Designing a minibinder against a Verrucomicrobiota antioxidant-domain protein

The target was an alkyl hydroperoxide reductase subunit C/thiol-specific antioxidant domain-containing protein, or possibly one domain of it: MRGQRRTLLGALRRRSGDRQPLRKLLPPLCGALAGACLLLSSARAIGGIPPRINPPITARDAFGREVVLNAPGYVTVVLSSSEKTQQATRRAAGALEHFQTTPGFRLIVLVDLHGSVAAWMPGYVSRRMQEDLRRETIRLQMLSGRDRSRPGWRPFVCAIPDFSGQTVRSLGWRADRGRLRATVYDRHGMELAKWNNLEPKEYSVVEALVDRALRREG

The starting binder had 91 residues: MSKKEEKLMQQLNSLYRSFRKFFNGGKDGFTKDKKIKKQFKKVKGSLKKVAKSRKSKKLEKLLEKLKKAYKNGDLDEFEDAIFDIYEAIQQ

The site lay mainly along the target's helical stretch from Arg134 to Arg148, which mixes charged and hydrophobic side chains, and included its Arg2 and Glu97. All structures and binding effects here were computed, not measured. The starting binder, our first incumbent, could not be placed on the target with confidence.

In trial 1, E6D+Y16I was predicted to weaken binding. Both changes lay in the binder's first helix, shortening an acid and replacing an aromatic ring with a branched aliphatic group. Neither design had a reliable pose, so contacts could not explain the loss.

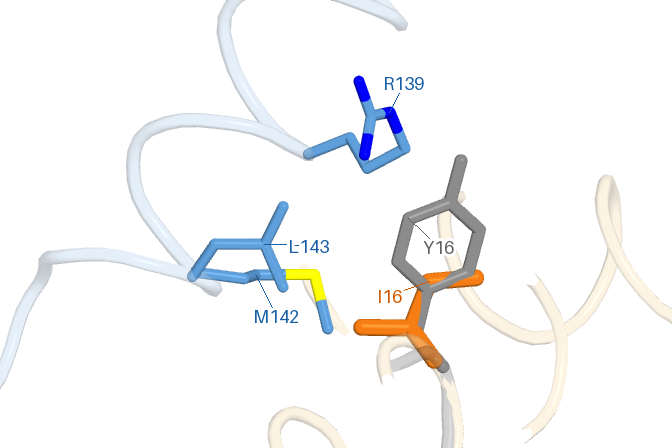
Y16I near target Arg139, Met142 and Leu143, with the old binder overlaid on the new pose, the old side chain gray, the new one orange and target residues blue. Throughout, dashed lines are the polar contacts of just the one model drawn; the text follows the consensus of the predictions, so the two can differ.

With L12Y+R20N, in trial 2, the binder was again expected to bind worse. The first helix gained a bulky ring and lost a positive charge, but its placement remained too uncertain to say which mattered.

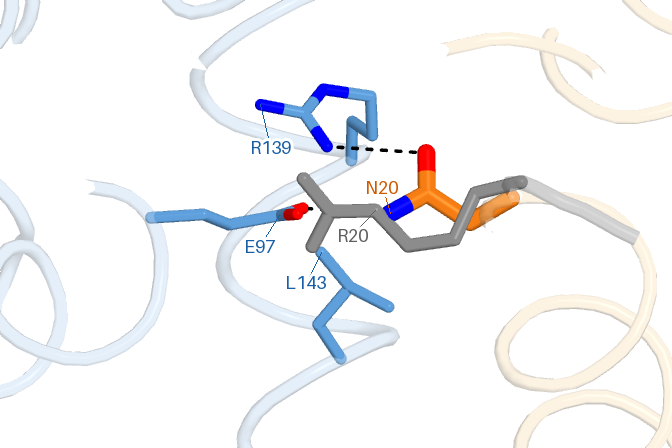
R20N near target Glu97, Arg139 and Leu143, with the old binder overlaid on the new pose.

Trial 3 evaluated N24K+I82L, which helped predicted binding. A credible pose emerged, with Leu82, in the binder's fourth helix, grazing target Met142, while the binder's Lys24 found no stable partner. Leucine suits helices better than isoleucine, which may have contributed, although neither change was tested alone. This became the incumbent.

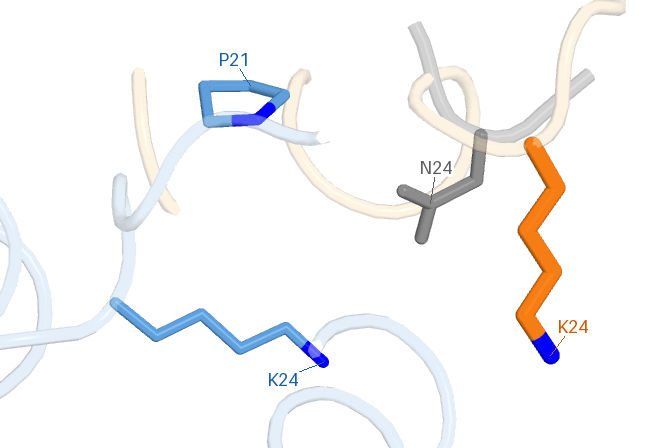
N24K on the binder, with the target's Pro21 and Lys24.

In trial 4, N13G+F83L seemed to enhance modeled affinity greatly. Binder Asn13 had rested against target Gly145, whereas Gly13 only brushed Met142. Leu83 kept the phenylalanine's packing against target Arg135, Ile138 and Arg139 but lost Met142. The binder shifted, and its Arg17 moved its hydrogen bond from the backbone of target Leu143 to that of Met142. Smaller side chains may have let the helices seat better, though the credit could not be divided. Both changes were carried forward.

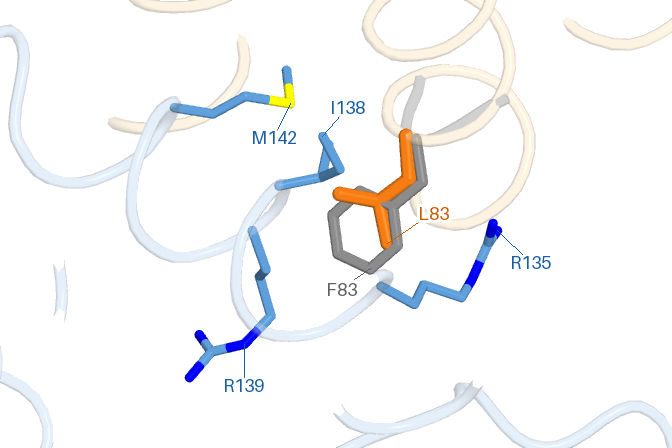
F83L with target Arg135, Ile138, Arg139 and Met142, the old binder overlaid on the new pose.

When E77T was modeled in trial 5, the complex was essentially unaffected. Neither side chain held a steady contact from this fourth-helix position. The pose moved and binder Phe23 met target Arg19, without evident benefit, so the incumbent stayed.

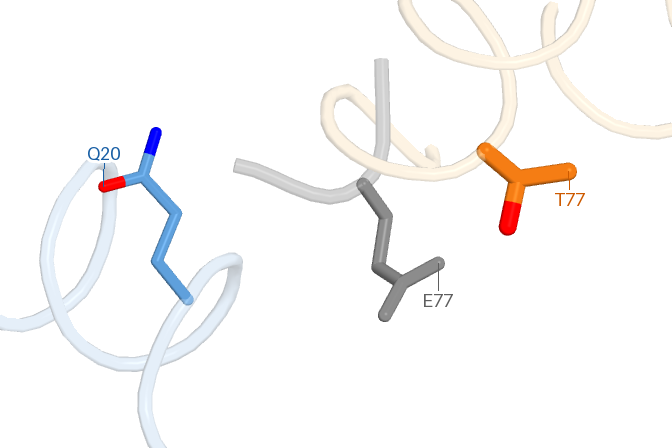
E77T with target Gln20.

As a result of D80E, in trial 6, predicted affinity was neither gained nor lost. The longer acid gave up packing against target Leu22 and a backbone hydrogen bond with Arg135, but preserved the salt bridge to that arginine. The charge was probably what counted. Asp80 was retained.

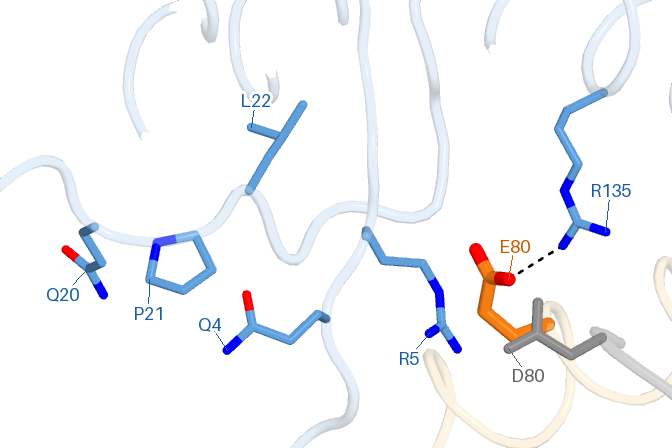
D80E with target residues including Leu22 and Arg135.

In trial 7, Q90E left predicted binding about unchanged. Near the end of the binder's fourth helix, Gln90 had hydrogen-bonded to target Gln141, which glutamate hardly reached. That bond alone apparently contributed little, and the change was not kept.

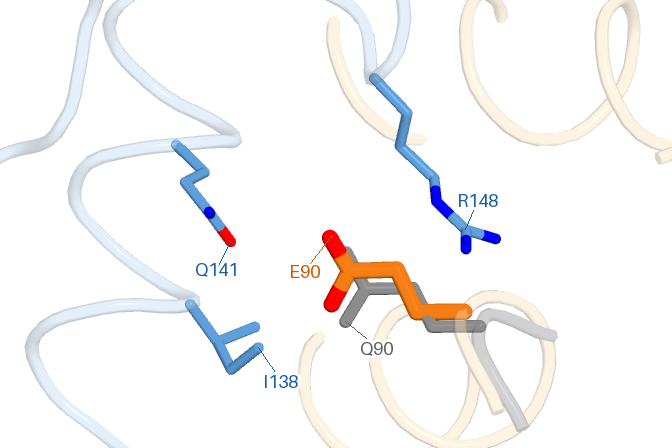
Q90E with target Ile138, Gln141 and Arg148.

With R20L+D76L, in trial 8, the binder was expected to bind worse. Its Arg20 had formed a salt bridge with target Glu97 and leaned on Leu143, despite the like charge of nearby Arg139. Leucine lost the bridge and most of the packing. Position 76 had no steady contact before or after, and a new bridge from binder Asp80 to target Arg5 did not compensate. Losing the Glu97 partner was a plausible cause, though not an isolated one.

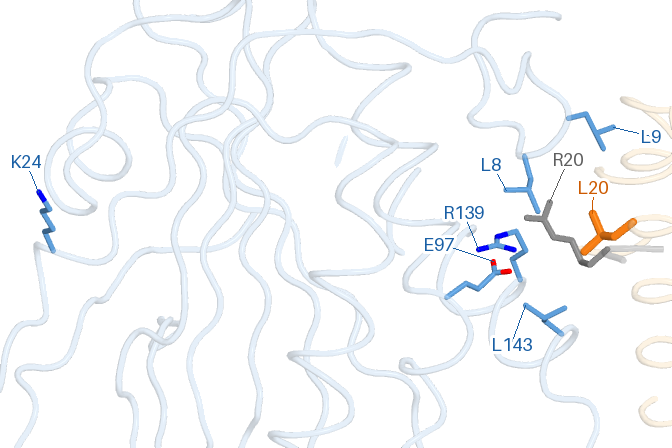
R20L with target residues including Glu97, Arg139 and Leu143.

Trial 9 evaluated D74Q, which neither helped nor hurt predicted binding. This binder loop position made no lasting target contact as either acid or amide, and the incumbent stood.

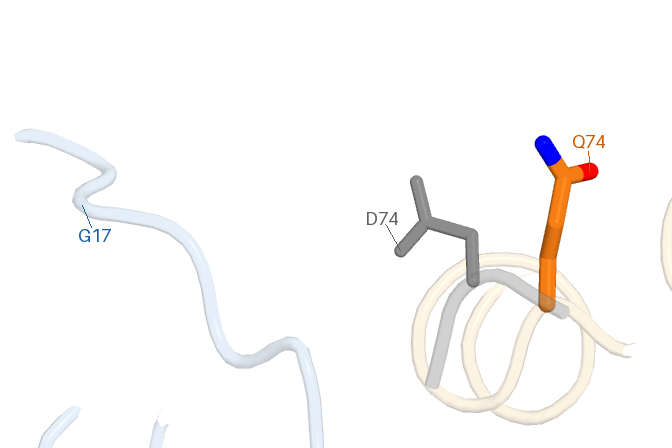
D74Q with target Gly17.

In trial 10, K24Q+L83Y seemed to diminish modeled affinity sharply. Binder Lys24, which by now hydrogen-bonded to the backbone of target Gly94, gave way to a glutamine with no stable partner. Tyr83 kept target Ile138 and Arg139 but traded Arg135 for Met142. Recalling the earlier phenylalanine, we might suspect that a ring fitted poorly here, although the missing lysine could also have been responsible.

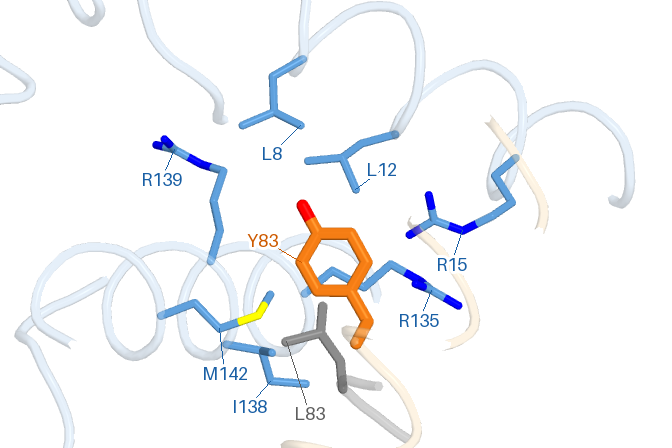
L83Y with target residues including Arg135, Ile138, Arg139 and Met142.

When Q90R was modeled in trial 11, the complex was stabilized. Arginine kept the hydrogen bond to target Gln141 and added a salt bridge to Asp147. As the pose adjusted, binder Leu82 and Leu83 both settled against target Met142, and binder Arg17 returned to the backbone of Leu143. A long, positive side chain probably supplied a pairing that neither glutamine nor glutamate could. This became the incumbent.

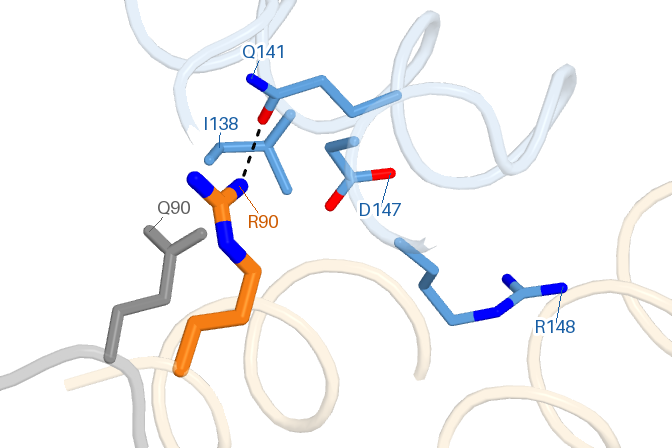
Q90R with target Ile138, Gln141, Asp147 and Arg148.

As a result of Y16F+D80W, in trial 12, much predicted affinity was lost. Phe16 still lay against target Arg139, Met142 and Leu143, but lacked the hydroxyl to hydrogen-bond with Arg139. Trp80 touched Arg135 but could not form the salt bridge. Binder Leu82 and Leu83 also came off Met142, and binder Glu87 lost its bridge to target Arg134. Removing two polar anchors together may have unseated the interface.

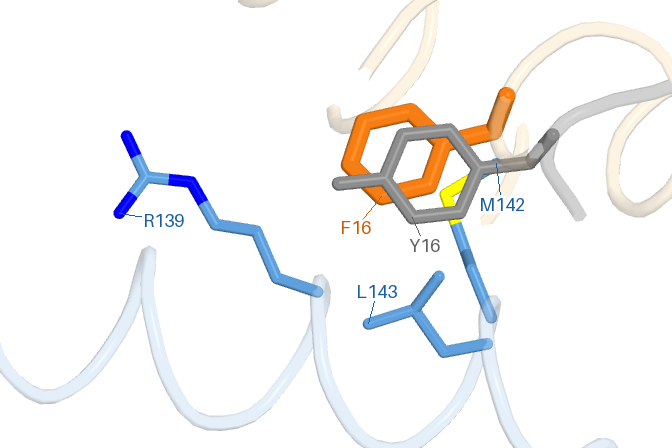
Y16F with target Arg139, Met142 and Leu143.

In trial 13, L82V was predicted to weaken binding. Valine still contacted target Met142, but binder Tyr86, a turn along the helix, lost its packing against Gln141. Like the original isoleucine, valine branches close to the backbone, which may have suited this helical position less well than leucine did.

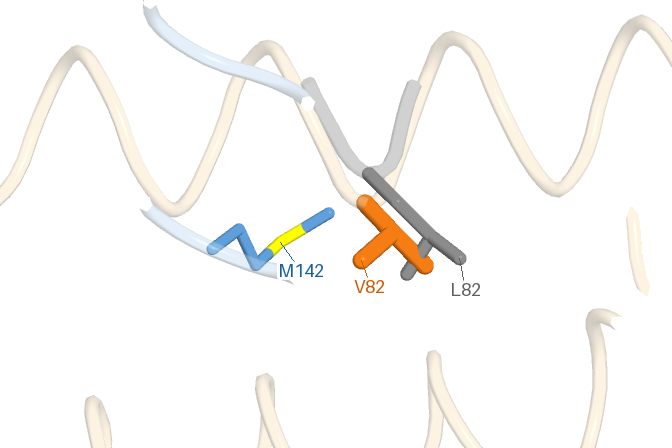
L82V with target Met142.

With M9A+R20N, in trial 14, the binder was expected to bind about equally well. Position 9 only skimmed target Arg148 either way. Asn20 replaced the salt bridge to target Glu97 with a hydrogen bond, stayed against Leu143 and removed the like charge near Arg139. Elsewhere, binder Phe23 met target Arg13, while binder Tyr86 left Gln141. Set beside the leucine variant, this suggested that a polar partner for Glu97 could suffice. The incumbent remained.

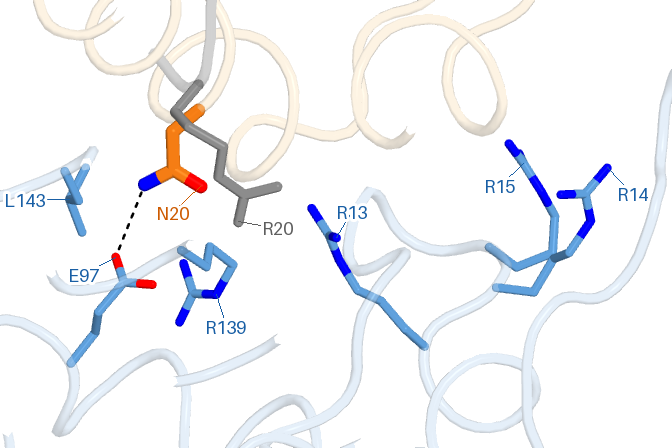
R20N with target residues including Glu97, Arg139 and Leu143.

Trial 15 evaluated E79N, which made no real difference to predicted binding. The fourth-helix glutamate had only grazed target Arg139, so little seemed to be sacrificed when asparagine lost touch with it. The change was not adopted.

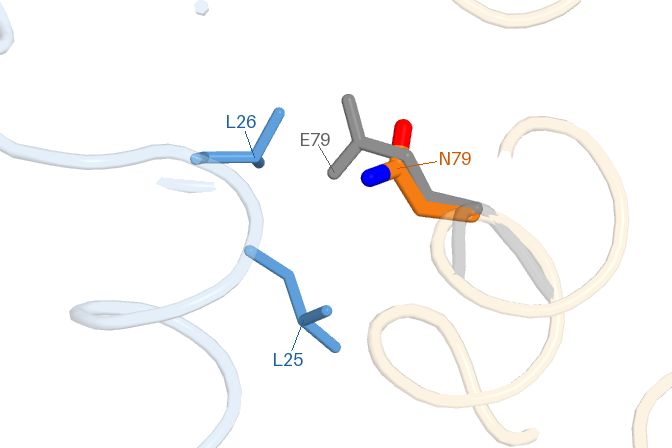
E79N with target Leu25 and Leu26, the old binder overlaid on the new pose.

In trial 16, Y16W+K24R seemed to diminish modeled affinity severely. In the incumbent, Tyr16 had hydrogen-bonded to target Arg139 amid close packing, and Lys24 had formed a salt bridge with target Glu97. The variant could no longer be placed reliably. Since arginine preserved the charge, the bulkier tryptophan was the likelier cause, but no contacts could confirm that.

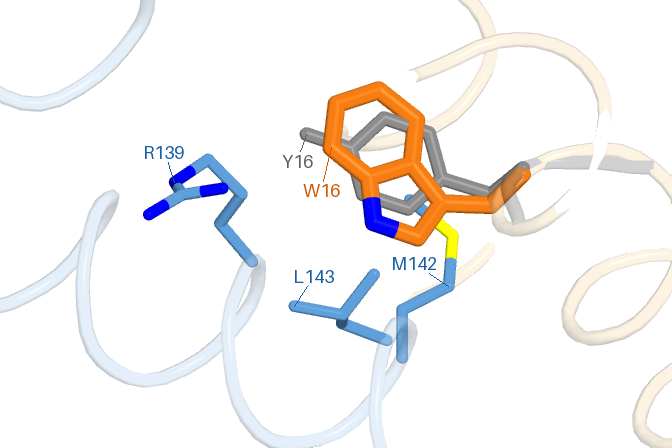
Y16W with target Arg139, Met142 and Leu143, the variant overlaid on the earlier design's pose.

The best design was therefore that of trial 11, carrying N13G+N24K+I82L+F83L+Q90R. It had a confident modeled interface and was predicted to bind far better than the start: MSKKEEKLMQQLGSLYRSFRKFFKGGKDGFTKDKKIKKQFKKVKGSLKKVAKSRKSKKLEKLLEKLKKAYKNGDLDEFEDALLDIYEAIRQ

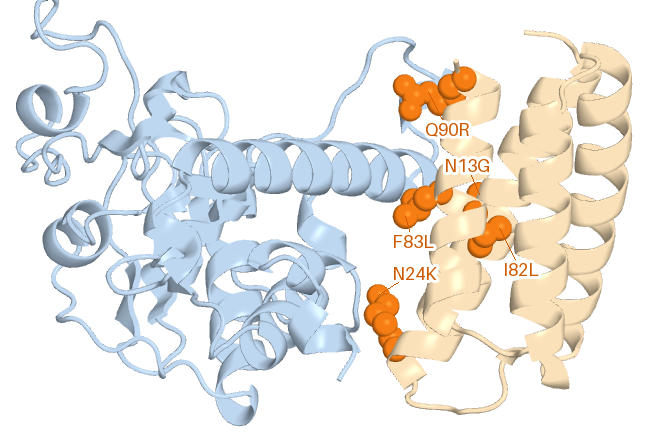
The final complex, with the target pale blue, the binder pale orange and side chains that differ from the start as orange spheres.

For this target, the predictions favored two binder helices covering a hydrophobic patch ringed by complementary charges. On the first helix, that meant Tyr16 packing against target Arg139, Met142 and Leu143 and hydrogen-bonding to Arg139, with Arg17 reaching the backbone of Leu143. Target Glu97 was served by binder Lys24 and a polar residue at 20, either arginine or, in one paired trial, asparagine.

On the fourth helix, the models favored leucines at 82 and 83 against target Met142, with Leu83 and Tyr86 also covering Ile138. Binder Asp76 paired with target Arg2, Asp80 and Asp84 with Arg135, and Glu87 with Arg134. Binder Arg90 engaged target Gln141 and Asp147, the latter also accepting a hydrogen bond from Tyr86. Binder positions 74, 77 and 79 tolerated the substitutions tried.

The predictions argued against valine at binder position 82. Less certainly, because these changes came in pairs, they also disfavored replacing Tyr16, putting an aromatic ring at 83, and removing the polar partners of target Glu97 or Arg135.